A methionine on one of the target's helices lay in the middle of the site, offering a flexible, nonpolar side chain for a binder to enclose. The target was a putative phosphocarrier protein HPr from Amygdalobacter, possibly a single domain of it, and the binder was a nanobody. All structures and all verdicts on binding came from computation, not measurement.

Target sequence: MVQKVVKFHCHANEQMKLVANLIQKASGYQSHISLETNGRKANCKSLLGMMSLGMQDDCEITITCDGADENEAIEDLVGYLSK

Starting nanobody: QVQLQESGGGLVQAGGSLRVSCAASGRTSGIILFAWFRQAPGKEREFLAAMLSDGSTTYGDSVRGRFTISRDYAKNSVDLQLDGLRPEDTAVYYCAALQVLRVGGRNIFDVYWGQGTQVTVSS

Residues were numbered sequentially along each chain, without an antibody numbering scheme. In the starting model, that methionine, Met16, met the nanobody's Phe37, Ala96 and Val111. Target Leu47, Leu48 and Met51 extended the nonpolar surface, while Asn13, Lys17, Asn21, Gln24 and Arg40 supplied polar groups. Each step made substitutions in the nanobody and compared the result with the reference, the best design up to that point.

Step 1 combined Thr58Met in CDR2 with Phe109Met in CDR3. Thr58 had rested against target Leu48 and Ser52, and Phe109 against target Ala20, Asn21 and Gln24. Computed binding fell sharply, and the starting design remained the reference. No reliable bound arrangement emerged. A flexible methionine may have been a poor replacement for a flat ring on the helix, although the longer side chain at 58 could also have been responsible.

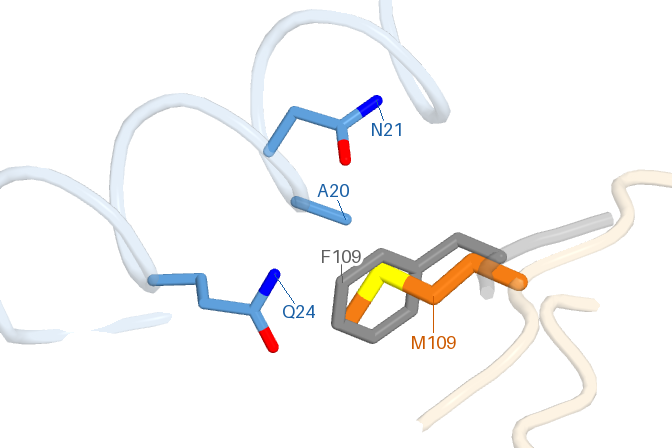
Phe109Met overlaid on the reference pose near target Ala20, Asn21 and Gln24, with the old side chain gray, the new one orange and target residues blue. Throughout, dashed lines are the polar contacts of just the one model drawn; some don't hold up in repeat predictions, and the text doesn't count them.

Step 2 introduced Gly30Asn in CDR1 and Leu52Glu in CDR2. Gly30 had no persistent contact with the target, whereas Leu52 touched its Leu47 and Leu48. The calculation favored the pair, which became part of the reference. Asn30 stayed clear of the target, Glu52 retained only Leu48, and the nanobody's Leu33 gained target Met51. A small shift in packing may have helped, but the gain could not be assigned to either substitution.

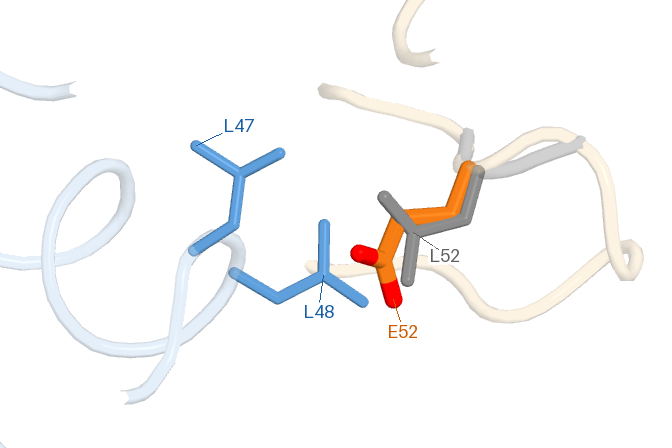
Leu52Glu beside target Leu47 and Leu48.

In step 3, Glu52Lys accompanied Thr58Val. Both original side chains lay against target Leu48, and Thr58 also reached target Ser52. Computed binding was essentially unchanged, so the reference was kept. Lys52 and Val58 preserved those contacts. This suggested that neither the sign of the charge at 52 nor the hydroxyl at 58 mattered much, valine being close to threonine in shape.

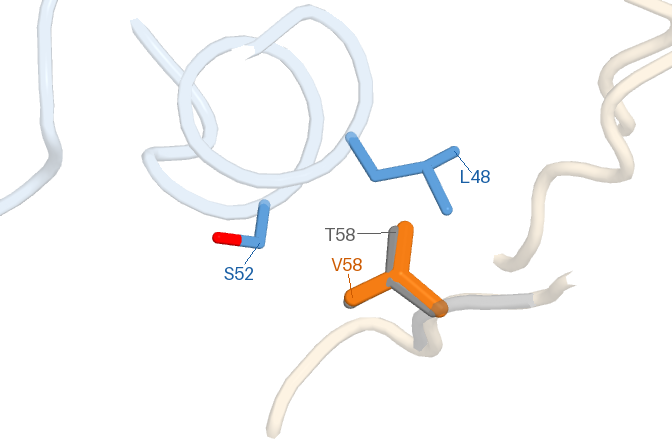
Thr58Val beside target Leu48 and Ser52.

Step 4 paired two CDR3 substitutions, Ala96Val and Phe109Leu. Ala96 had bordered target Met16, and Phe109 had covered target Ala20, Asn21 and Gln24. The variant was strongly disfavored by the calculation and was set aside. It could not be placed on the target with confidence. Valine may have crowded the methionine, or leucine, though nonpolar, may have lacked the breadth of the ring.

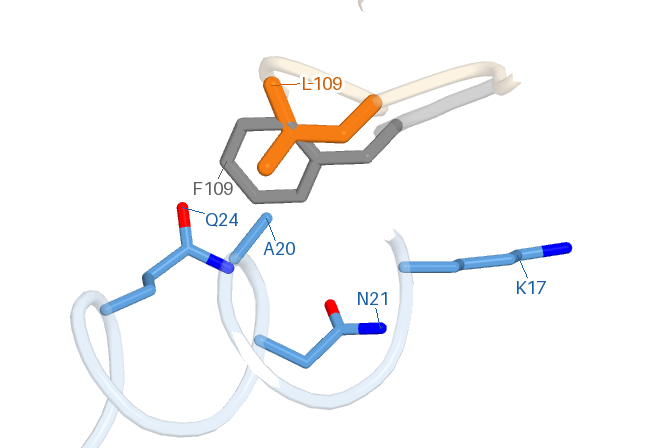
Phe109Leu overlaid on the reference pose near target Lys17, Ala20, Asn21 and Gln24.

Step 5 tested Ala35Val in CDR1 and Ala50Glu in CDR2. Ala35 sat against target Met16, while Ala50 only grazed target Leu48. Computed binding dropped steeply, and neither substitution was kept. The modelling settled on no convincing complex. Both changes added bulk beside the nonpolar patch, and glutamate also brought a charge that would be costly to bury, so crowding and loss of hydration were both plausible causes.

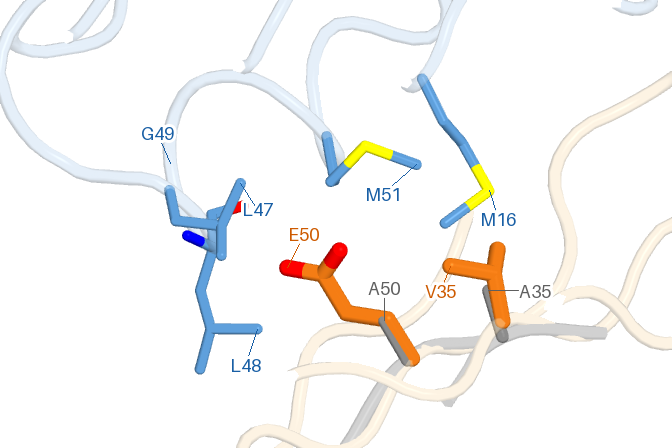
Ala35Val and Ala50Glu overlaid on the reference pose near target Met16, Leu47, Leu48, Gly49 and Met51.

Step 6 made Ser56Gly in CDR2 and Val100Ala in CDR3. Ser56 had brushed target Leu48, and Val100 had no lasting contact with the target. Computed binding went up, and both substitutions entered the reference. Gly56 remained marginal and Ala100 remained out of contact, while the nanobody's Asn107 lost a hydrogen bond to target Gln24 but still had a backbone-mediated one. The contacts did not explain the improvement; an effect on loop conformation was possible.

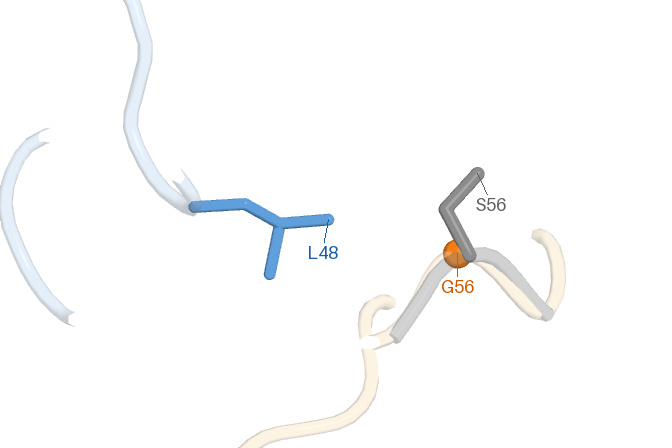
Ser56Gly beside target Leu48.

Step 7 brought together Leu33Val in CDR1 and Ala97Asp in CDR3. Leu33 had reached target Met16, Leu47 and Met51, whereas Ala97 was only just within reach of Met16. The calculation disfavored the variant, leaving the reference in place. The shorter Val33 no longer met Met51, the nanobody's Leu98 lost target Leu47, and Asp97 stayed marginal. Thinner nonpolar packing was a likely cause, though the added charge may have contributed.

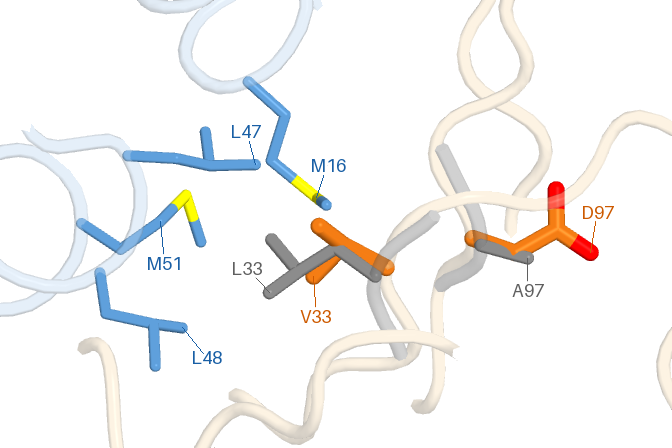
Leu33Val and Ala97Asp near target Met16, Leu47, Leu48 and Met51.

Step 8 consisted of Phe109Lys alone, replacing the ring that spanned target Ala20, Asn21 and Gln24. Computed binding went down by a large margin, and phenylalanine was retained. Lys109 touched only Ala20. The nanobody also lost the hydrogen bonds from Asn107 to target Gln24 and from Trp113 to the backbone of target Asn13, and new contacts of its Ile32 and Glu52 with target Leu47 did not compensate. This isolated position 109 as important, probably because the ring both covered the helix and steadied neighboring interactions.

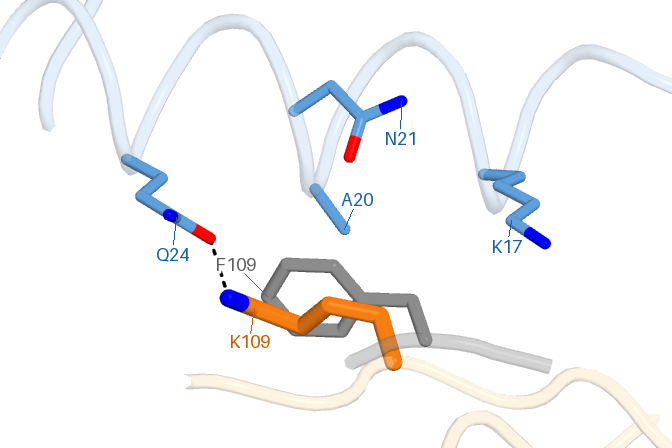
Phe109Lys near target Lys17, Ala20, Asn21 and Gln24.

Step 9 made the single CDR3 substitution Val111Ser, at a position that had leaned on target Met16 and Lys17. It was favored by the calculation and carried forward. Ser111 gave up that packing for a hydrogen bond to the backbone of target Asn13. The nanobody's framework Arg45 also formed a hydrogen bond with Asn13, and its Glu52 gained target Leu47. A small hydroxyl-bearing side chain apparently suited this polar edge better than a branched nonpolar one.

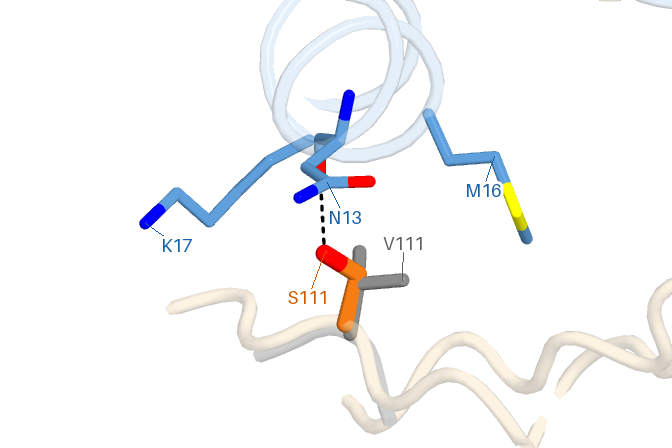
Val111Ser near target Asn13, Met16 and Lys17.

In step 10, Tyr59Val in CDR2 was joined by Phe109Val. Tyr59 had made only glancing contact with target Ser52, and Phe109 still lay across target Ala20, Asn21 and Gln24. Computed binding declined, and the reference stood. Val59 had no stable contact and Val109 kept only Ala20. The hydrogen bonds from the nanobody's Asn107 and Ser111 disappeared, while its Asp110 formed a salt bridge with target Lys17 and its Trp113 reached target Met16. CDR3 seemed to have rearranged without making up for the missing ring.

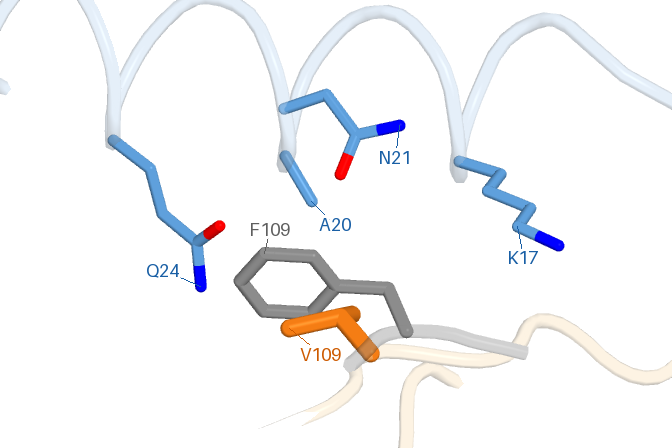
Phe109Val near target Lys17, Ala20, Asn21 and Gln24.

Step 11 combined Arg106Met and Phe109Tyr, both in CDR3. Arg106 had skimmed target Gln24, which Phe109 contacted along with Ala20 and Asn21. The calculation showed no clear preference, and the reference was not replaced. Met106 was as peripheral as the arginine, and Tyr109 reproduced the contacts of phenylalanine. The aromatic ring therefore appeared to be the useful feature, with an added hydroxyl tolerated.

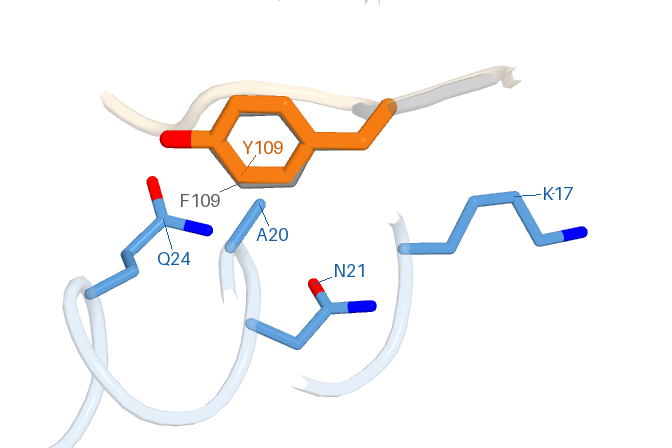
Phe109Tyr near target Lys17, Ala20, Asn21 and Gln24.

Step 12 introduced Ala96Phe and Ser111Thr. Ala96 by now touched target Met16 only lightly, and Ser111 was hydrogen-bonded to the backbone of target Asn13. The pair was disfavored by the calculation and discarded. Phe96 pressed against Met16 and the nanobody's Ala50 gained target Met51, but Thr111 lay on Met16 and Lys17, as valine had, without the hydrogen bond. The nanobody's Arg45 lost target Ala12 and Asn13, and its Glu44 moved away from the like charge of target Asp57. Added bulk at either position may have displaced the polar edge, outweighing the extra packing.

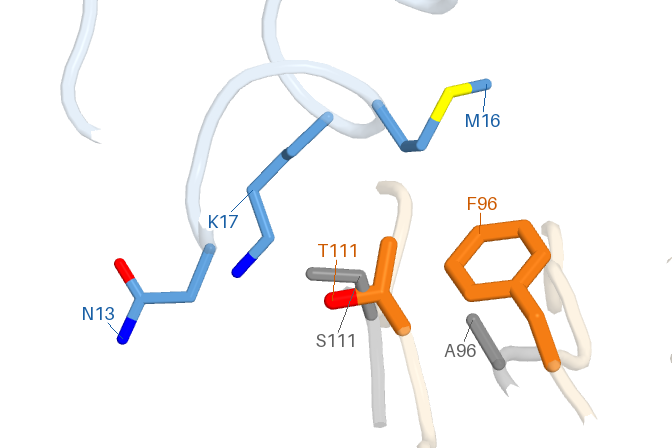
Ala96Phe and Ser111Thr near target Asn13, Met16 and Lys17.

Step 13 paired Leu33Pro with Phe109Val. Leu33 had contacted target Leu47 and Met51, and Phe109 the helix at target Ala20, Asn21 and Gln24. A large fall in computed binding followed, and the reference was unchanged. No dependable pose was found. Val109 had still allowed a pose in step 10, so proline probably added damage by shortening the side chain and constraining the CDR1 backbone.

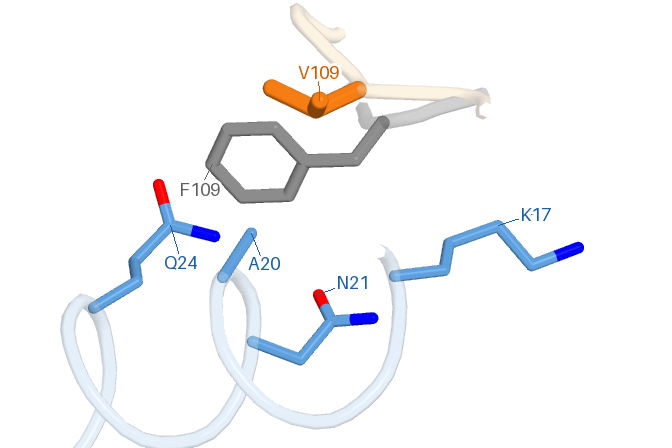
Phe109Val overlaid on the reference pose near target Lys17, Ala20, Asn21 and Gln24.

Step 14 changed CDR2 through Glu52Gln and Gly56Leu. Glu52 had lain along target Leu47 and Leu48, with Gly56 at the fringe of Leu48. Computed binding held about level, and neither substitution was adopted. Gln52 kept Leu48 only, and Leu56 made little contact despite its size. Both positions seemed permissive, with no evident need for a charge at 52 or for glycine at 56.

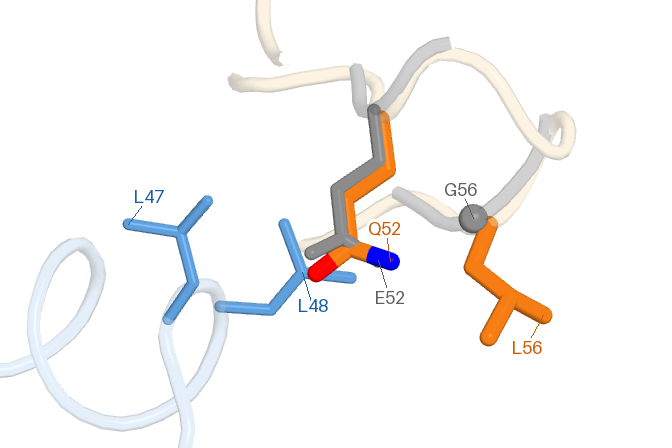
Glu52Gln and Gly56Leu beside target Leu47 and Leu48.

Step 15 combined Thr58Val with Leu98Phe in CDR3. Thr58 had adjoined target Leu48 and Ser52, while Leu98 sat among target Met16, Ala20 and Leu47. The calculation strongly disfavored the variant, which was dropped. Its placement on the target was uncertain. Because Val58 had been tolerated in step 3, Phe98 was the likelier cause, its rigid ring perhaps too large for the space that leucine filled.

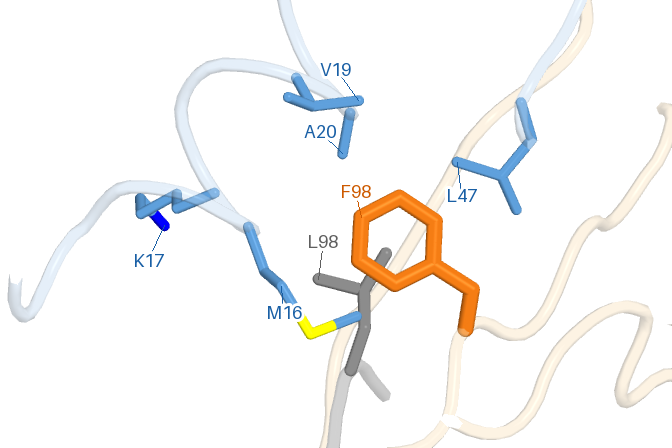
Leu98Phe near target Met16, Lys17, Val19, Ala20 and Leu47.

In step 16, Leu33Pro was made together with Phe109Lys. The original residues had touched target Leu47 and Met51, and target Ala20, Asn21 and Gln24, respectively. Computed binding was far lower, so the reference stayed. The model gave no trustworthy complex. Lys109 alone had already been very costly in the calculation, which left the separate effect of proline unclear.

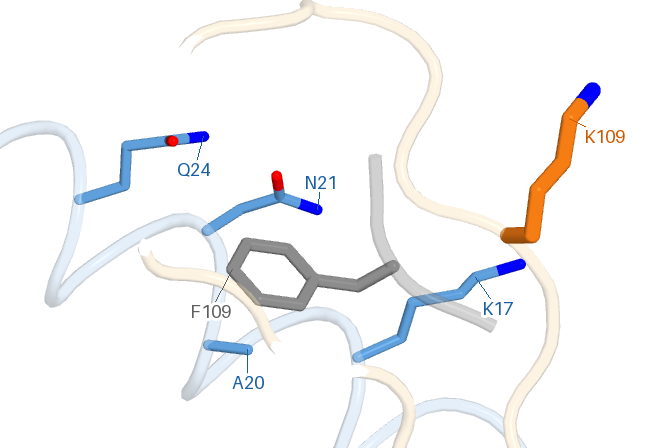
Phe109Lys overlaid on the reference pose near target Lys17, Ala20, Asn21 and Gln24.

Step 17 made Asn107Thr and Phe109Val in CDR3. Asn107 had a backbone-mediated hydrogen bond with target Gln24, next to the Phe109 contacts with Ala20, Asn21 and Gln24. Computed binding went down markedly, and the variant was rejected. Thr107 preserved the bond, but Val109 reached only Ala20. The nanobody's Asp110 and Trp113 again gained target Lys17 and Met16, while its Ser111 lost Asn13, its Arg45 lost Ala12 and its Glu44 left Asp57. Removal of the ring was the probable main cause, although the contacts did not explain why the decline exceeded that in step 10.

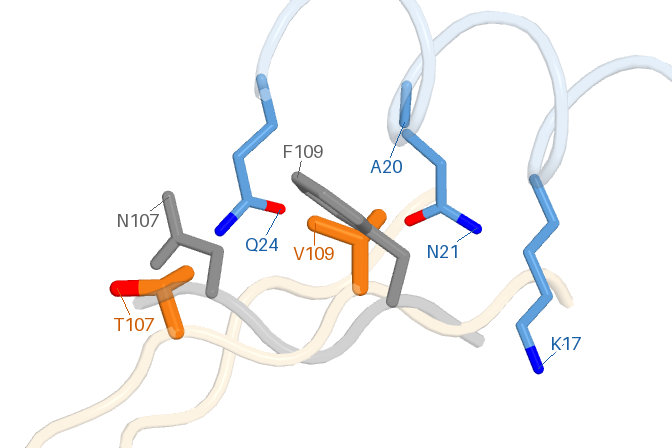
Asn107Thr and Phe109Val near target Lys17, Ala20, Asn21 and Gln24.

The best design overall was the reference established in step 9, carrying Gly30Asn, Leu52Glu, Ser56Gly, Val100Ala and Val111Ser. It was strongly favored over the start by the calculation, and its interface was predicted with confidence.

Final nanobody: QVQLQESGGGLVQAGGSLRVSCAASGRTSNIILFAWFRQAPGKEREFLAAMESDGGTTYGDSVRGRFTISRDYAKNSVDLQLDGLRPEDTAVYYCAALQALRVGGRNIFDSYWGQGTQVTVSS

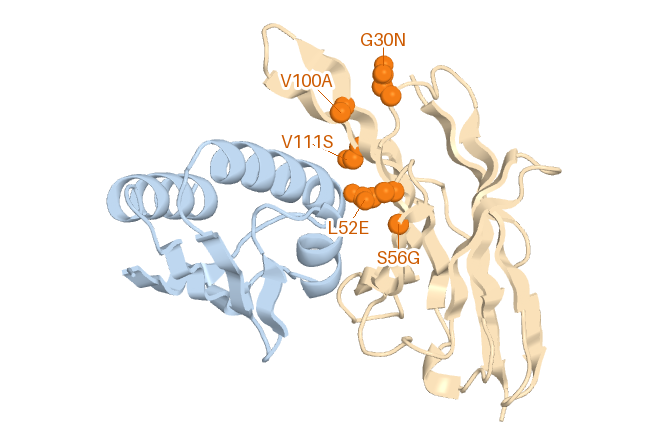
The whole final complex, with the target pale blue, the nanobody pale orange and side chains that differ from the start as orange spheres.

Taken together, the predictions favored a closely fitted nonpolar center, with nanobody Leu33, Ala35, Phe37, Phe47 and Leu98 covering target Met16, Ala20, Leu47 and Met51. They also favored an aromatic ring at 109, phenylalanine or tyrosine, across target Ala20, Asn21 and Gln24. At the polar edge, serine was preferred at 111, joining Arg45 and Trp113 in hydrogen bonding to target Asn13. The nanobody's Asn107 bond to target Gln24 and Asp61 salt bridge with target Arg40 completed the rim, though the salt bridge was never tested. Positions 52, 56 and 106 accepted varied side chains, and 58 accepted threonine or valine.

The clearest change to avoid was a nonaromatic residue at 109. Variants that shortened Leu33, enlarged Ala35, Ala50, Ala96 or Leu98, or placed a charge at 50 or 97 also had lower computed binding, although each of those substitutions was tested only alongside another.